The target is a Bacteroidota protein annotated as ADP-ribosylation/crystallin J1, and the sequence used here may be just one domain of it. The site is a patch of loops and neighboring helices, rich in aromatic side chains and bordered by charged ones. The binder is a nanobody, numbered sequentially rather than by an antibody scheme. All structures and binding outcomes here are computed, and none comes from an assay.

Target sequence: MKTVQLYRPVGIREYELILESDSTCFPPRLSWQPIFYPVLNQPYAEQIACEWNTLDEFSGYCGIVTQFALSESHYNTYVVQEVGGSIHNELWVPAEELTLFNEHIVGKIEVVKVFLGEKFIMPDSELLTPTLLKFR

Starting nanobody: QVQLVESGGGLVQPGGSLRLSCAASGFTLSDYLASWVRQAPGEGFEWVSSILGDRIFHDGDSAKGRFTTSRDDAKNTLYLQMSNLQPEDTGVYYCATEKPGISSEGNTSWGQGTQVTVSS

Predicted structure:
Amino acid sequence: MKTVQLYRPVGIREYELILESDSTCFPPRLSWQPIFYPVLNQPYAEQIACEWNTLDEFSGYCGIVTQFALSESHYNTYVVQEVGGSIHNELWVPAEELTLFNEHIVGKIEVVKVFLGEKFIMPDSELLTPTLLKFR
Amino acid sequence: QVQLVESGGGLVQPGGSLRLSCAASGFTLSDYLASWVRQAPGEGFEWVSSILGDRIFHDGDSAKGRFTTSRDDAKNTLYLQMSNLQPEDTGVYYCATEKPGISSEGNTSWGQGTQVTVSS
Repeated sequence: MKTVQLYRPVGIREYELILESDSTCFPPRLSWQPIFYPVLNQPYAEQIACEWNTLDEFSGYCGIVTQFALSESHYNTYVVQEVGGSIHNELWVPAEELTLFNEHIVGKIEVVKVFLGEKFIMPDSELLTPTLLKFR
Repeated sequence: QVQLVESGGGLVQPGGSLRLSCAASGFTLSDYLASWVRQAPGEGFEWVSSILGDRIFHDGDSAKGRFTTSRDDAKNTLYLQMSNLQPEDTGVYYCATEKPGISSEGNTSWGQGTQVTVSS
């Protein structure tokens, strides 16, 4: 099976839900969030994680860059959106399609980098702490 | 200063129409996902529609083809044309924006809302 490698920067709360799914699924969007945004380029995901998530209270002042493989057949149902510069490529996945999108993820969602902001406090969580320490 | 200001709400009889506006300032609205979200008394938020780039997204169940979403880039303004309004459409309608690619619930900016009341 051919796959495409994609990325998604997440905060602590979303990453905890990913771990609770045994790293197989991204969680549903909030009731007012109609789009899920996977990105195509690791530097783009790192830019968001480092510059945005580390300043965001809802992210726990922590940016976590995830990496995953999507089946090429499902990837091809989306149009790549170029937003800004040459590395700023993403997909616009409607929230109602996220369950199907998750079914086309091949393997596990992996962490490839972690950024900690100035206000970050290590959570008291046996689930989260190993990854946060490993990828510092 | 980033601001979103909704207007155009009011009292209307069942079957009536309203056009809501959301004027954005301090940023270029067309670079963002721009959404209409409503809240009935005592209820949670309900997504109505969004526009991102040249794509429009609708909640198929809520609007059932009665609402049309558009954006005027020259005026930096989001619109919701509502027709054949019913009492269940009553609520506060909010303009909400988020920057694409950012995955946090803190990414949403909200206006103060405009009241829509549909009553005979």

At the start, the nanobody's framework gathers around target W32, CDR1 rests on target P34 and I35, and CDR2 meets target I35 and W92. CDR3 reaches across target Y37, W52 and F58. This is the first working design, and each round mutates the working design and is compared with it.

## Round 1: P100V

Carrying P100V, the binder is predicted to bind worse than the working design. The CDR3 proline lies against target Y37, and valine keeps that contact while also reaching target W92. The contacts don't explain the decline, though proline's rigid ring may help hold the loop in shape.

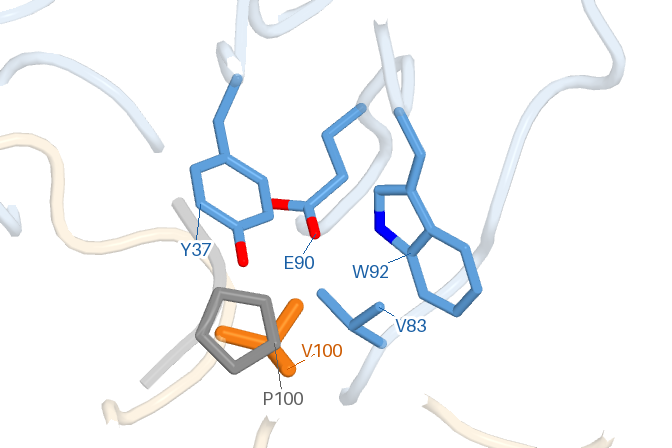
P100V near target Y37 and W92, with the old side chain in gray, the new one in orange and target residues in blue. These views use one predicted model apiece and draw its polar contacts as dashes; the description keeps to bonds found in a majority of the models.

## Round 2: E105W

With E105W, the binder is expected to hold the target less tightly. This CDR3 glutamate forms a salt bridge with target R13 and leans on target L30 and F58. Tryptophan lies against target R13, L17 and L30, but cannot pair charges. Binder E98, S103 and S104 also lose their hydrogen bonds to the target, suggesting that the large ring displaces the loop.

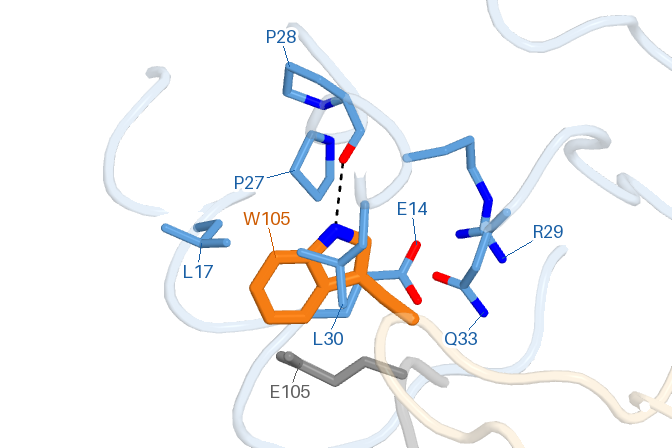
E105W near target L17 and L30, with the old binder laid onto the new pose.

## Round 3: G101D

In predicted binding, the G101D variant is badly impaired. The CDR3 glycine only grazes target Y44, I48, E90 and their neighbors. Aspartate hydrogen-bonds to target Y44, but brings a negative charge close to target E90, and repulsion probably outweighs the gain. Binder E98 also loses its hydrogen bond to target Y37.

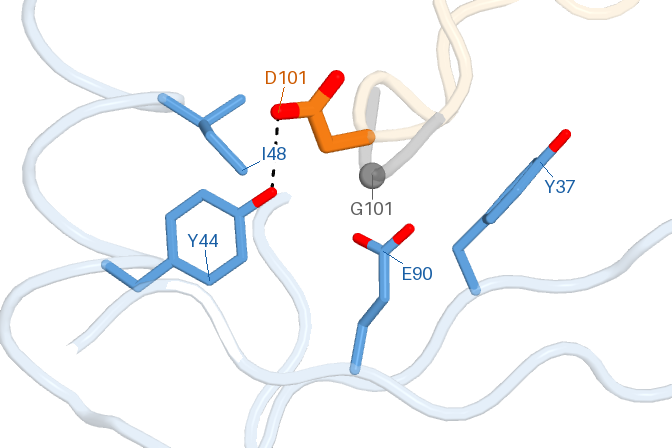
G101D among target Y37, Y44, I48 and E90.

## Round 4: E98D+E105M

The model says E98D+E105M greatly weakens the interface. In CDR3, aspartate shortens the side chain that hydrogen-bonds to target Y37, while methionine removes the charge paired with target R13. No reliable bound structure emerges, and either change could be responsible.

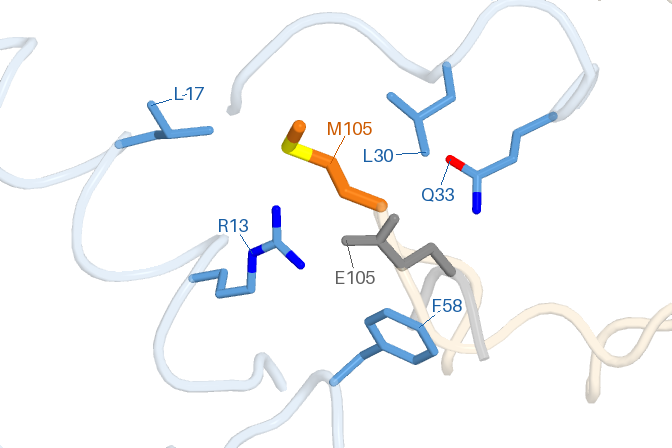
E105M near target R13, L30 and F58.

## Round 5: P100R+I102F

Were the binder to take on P100R+I102F, the predicted result would be a large loss of binding. These CDR3 positions normally rest on target Y37 and W52, respectively. Both replacements are bulkier, so crowding is plausible, but the model cannot place the variant with any certainty.

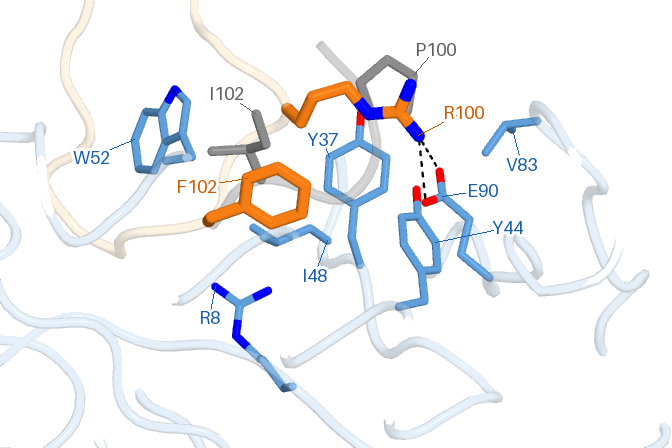
P100R+I102F near target Y37, I48 and W52.

## Round 6: S35A+G101S

Carrying S35A+G101S, the binder is computed to bind far worse. A hydroxyl disappears from CDR1, where the serine just brushes target P34, and another appears in CDR3, facing target Y44 and I48. The changes are small, yet the binding geometry becomes uncertain, leaving no contacts to explain the drop.

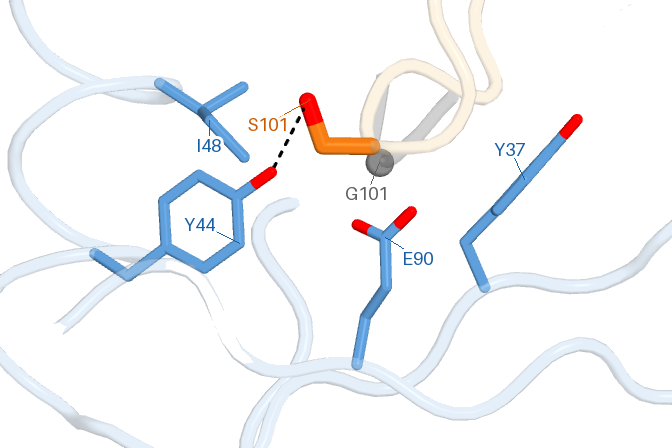
G101S near target Y44, I48 and E90.

## Round 7: I102W+G106W

With I102W+G106W, the modelled binder grips the target much less firmly. In CDR3, W102 keeps isoleucine's contact with target W52 and adds target I48. W106 replaces a glycine that made little contact and presses on target L30, W32 and F58. However, binder S103 and T108 lose their hydrogen bonds to target R8 and W32. The added bulk seems to cost the loop its fit.

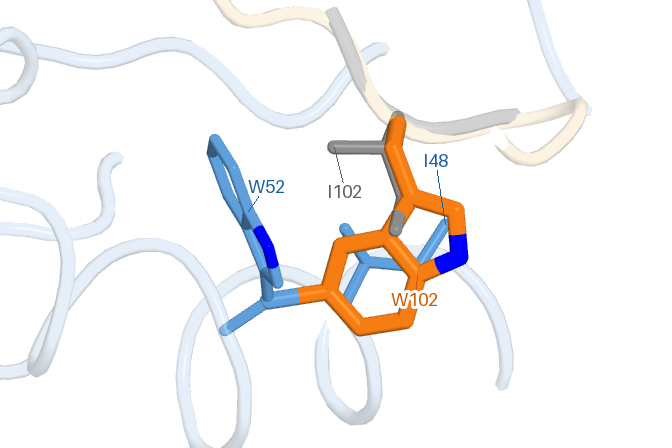
I102W beside target I48 and W52.

## Round 8: R55M+P100L

The R55M+P100L variant's computed binding is severely impaired. In CDR2, methionine settles against target I35 and W92, where arginine had only glancing contact. In CDR3, leucine stays on target Y37. Farther away, binder V37 leaves target W32 and binder F45 loses its backbone hydrogen bond to target S31, so the whole nanobody may have shifted.

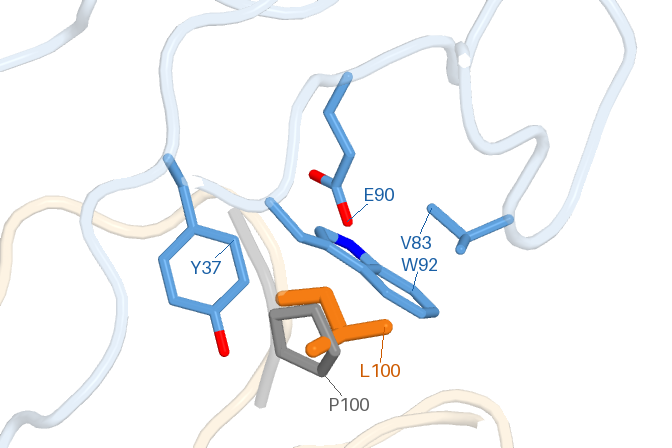
P100L near target Y37, V83 and W92.

## Round 9: L52R

According to the model, L52R sharply weakens the interface. The CDR2 leucine sits against target W92, a natural partner for a hydrophobic side chain. Arginine is longer and charged, and may be hard to accommodate there, though no dependable structure is available to check.

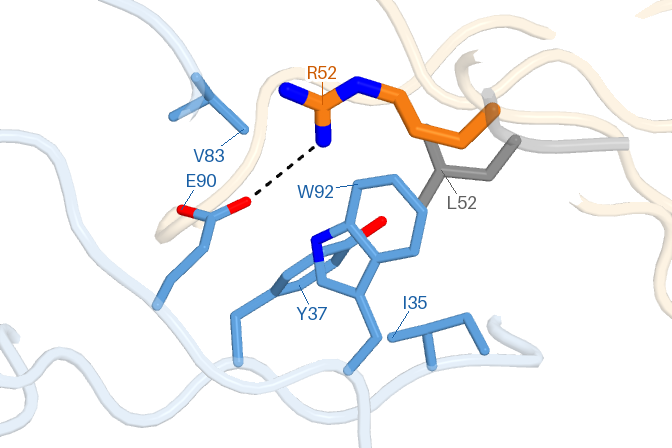
L52R near target I35, Y37 and W92.

## Round 10: R55Q+S103G

Adopting R55Q+S103G would bring a predicted improvement in binding. In CDR2, glutamine rests on target W92, which arginine hardly reached. In CDR3, glycine gives up serine's hydrogen bond to target R8 and only skims target Y37. Closer packing or a freer backbone could be the reason, but neither mutation is tested alone. Both enter the working design.

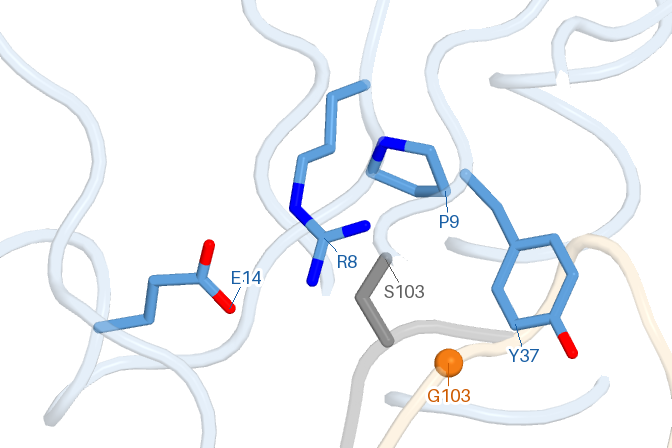
S103G near target R8, P9 and Y37.

## Round 11: G101A

Carrying G101A, the binder is predicted to bind better than the working design. Alanine's methyl group nestles against target Y44, which the CDR3 glycine only grazed. It probably fills a small gap without aspartate's charge or the polar group of serine. G101A is carried forward.

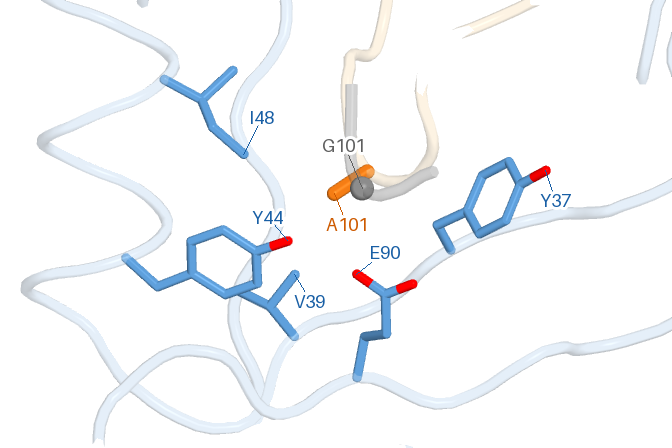
G101A among target Y37, Y44 and I48.

## Round 12: L52Y+F57L

With L52Y+F57L, the binder is expected to bind less strongly. In CDR2, tyrosine keeps target W92 and adds target V83, while leucine takes over phenylalanine's contact with target I35. Binder Q55 trades its place on target W92 for a hydrogen bond to target Q81, and binder T108 no longer packs against target W32. The exchange appears unfavorable overall.

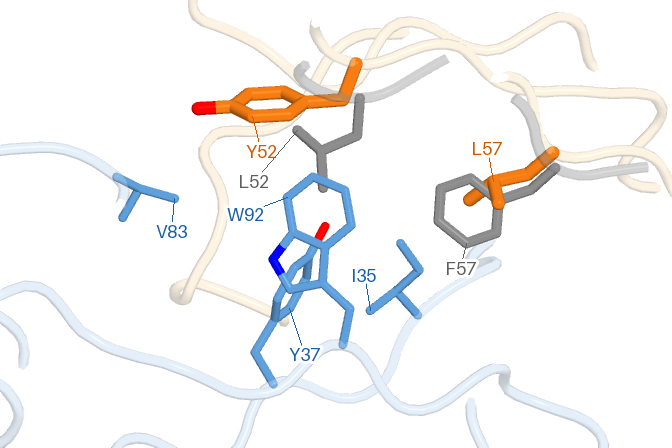
L52Y+F57L near target I35, V83 and W92.

## Round 13: A101F

Binding-wise, the A101F variant is predicted to be heavily impaired. Phenylalanine extends alanine's contact with target Y44 to include target I48, but binder E98 loses its hydrogen bond to target Y37, as it did with G101D. The space seems too small for a ring unless CDR3 moves.

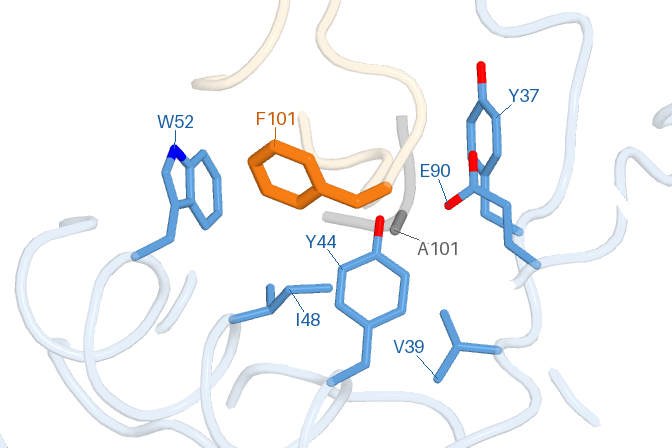
A101F among target Y37, Y44, I48 and W52.

## Round 14: H58S

The model says H58S leaves the interface about as strong as before. Neither histidine nor serine makes a steady target contact from this CDR2 position, which fits the result. A hydrogen bond appears between binder S104 and target S59 without a clear benefit, and the mutation is not kept.

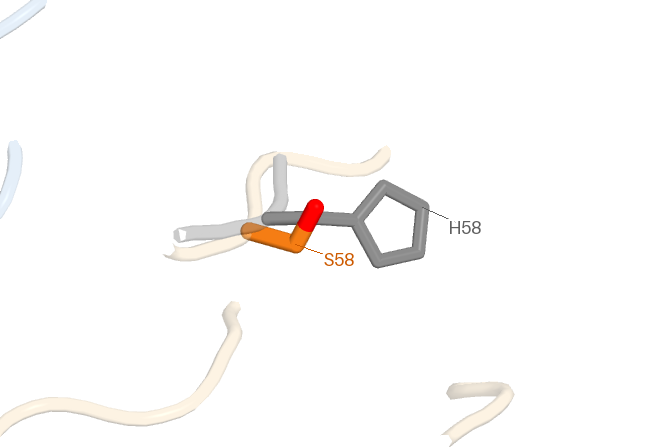
H58S, with no target residue close enough to be drawn.

## Round 15: P100Y+T108Y

Were the binder to take on P100Y+T108Y, it would be expected to suffer a major loss of binding. In CDR3, tyrosines replace the proline on target Y37 and the threonine that both touches and hydrogen-bonds to target W32. Both spots may lack room for a large ring, but the model finds no convincing arrangement of the complex.

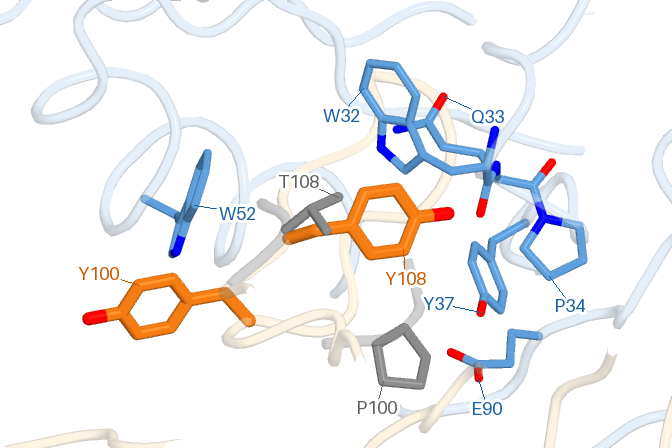
P100Y+T108Y near target W32, P34 and Y37, with the variant laid onto the earlier design's pose.

## Round 16: L52Y+P100Y

Carrying L52Y+P100Y, the binder is predicted to bind far worse. The mutations alter CDR2's contact with target W92 and CDR3's with target Y37, and the bound position is again uncertain. Y52 allowed a defined complex in round 12, so suspicion falls on Y100, although neither is tried alone.

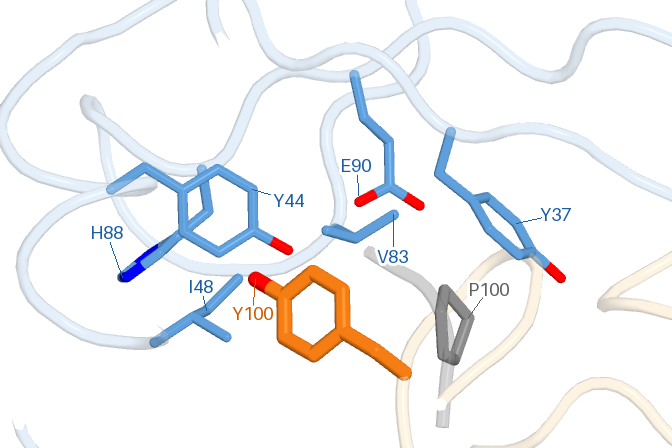
P100Y near target Y37, V83 and E90, with the variant laid onto the earlier design's pose.

## Round 17: A101I

With A101I, the computed hold on the target is much weaker. Isoleucine meets target I48 in place of alanine's partner, target Y44, and the hydrogen bond from binder E98 to target Y37 disappears again. Even a medium-sized hydrophobic side chain appears to be too much here.

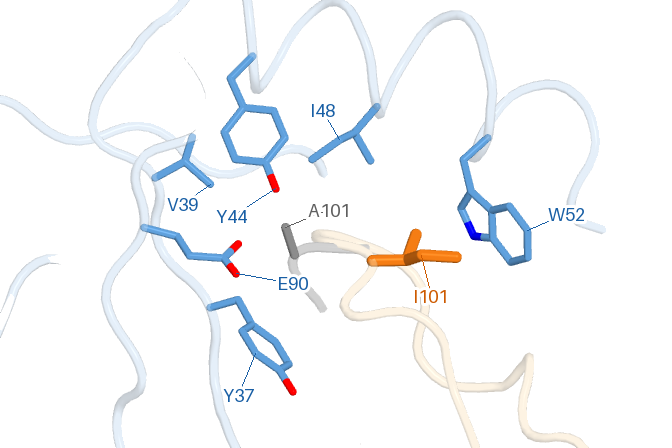
A101I among target Y37, Y44 and I48.

## Round 18: G53R

In modelled binding, the G53R variant is essentially unchanged. The CDR2 glycine scarcely reaches target W92, whereas arginine lies against both it and target V83. The contacts don't show why this brings no gain, and the mutation is left out.

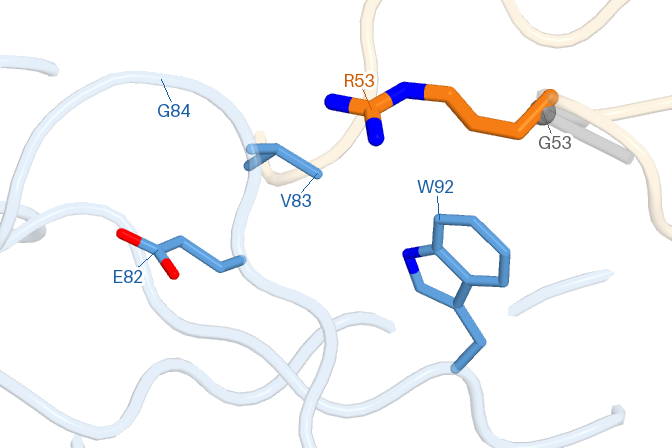
G53R near target V83 and W92.

## The final design

The best design overall carries R55Q+G101A+S103G. It is predicted to bind far better than the starting nanobody, and its modelled interface is well defined.

Final sequence: QVQLVESGGGLVQPGGSLRLSCAASGFTLSDYLASWVRQAPGEGFEWVSSILGDQIFHDGDSAKGRFTTSRDDAKNTLYLQMSNLQPEDTGVYYCATEKPAIGSEGNTSWGQGTQVTVSS

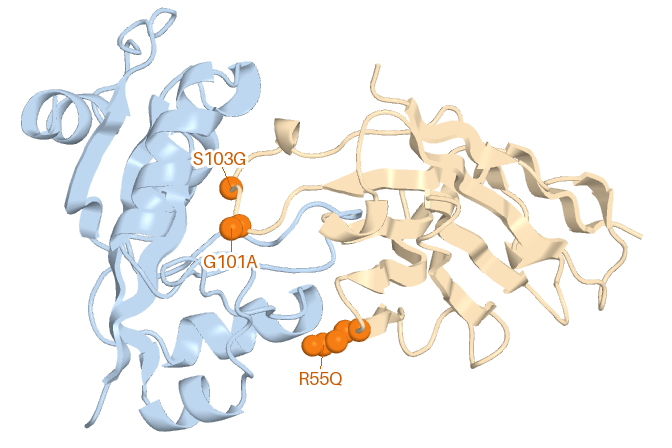
The whole final complex, with the target in pale blue, the binder in pale orange and the side chains that differ from the start as orange spheres.

## What this target wants

The predictions favor hydrophobic cover for the target's exposed rings. Binder V37, F45, T108 and W110 surround target W32, while binder L33 and W47 cover target P34 and binder F57 meets target I35. Binder L52 and Q55 supply uncharged contacts with target W92, and binder I102, S104 and N107 lie against target W52.

In CDR3, the model prefers compact side chains: proline at 100 against target Y37 and alanine at 101 against target Y44. Glycine suits position 103, at least alongside Q55, and its backbone hydrogen-bonds to target N53 in the final complex. The polar links worth preserving run from binder E98 to target Y37, binder S104 to target D56 and binder T108 to target W32. Binder E105 stays on target L30 and F58, though its salt bridge is absent from the final model.

The predictions argue against replacing binder P100, putting an acid or a bulky side chain at 101, using arginine at 52, or loading CDR3 with large rings. Binder positions 53 and 58 tolerate the substitutions tried but gain nothing from them. On this surface, extra contact tends to disappoint when it comes at the cost of CDR3's hydrogen bonds to target Y37 or W32.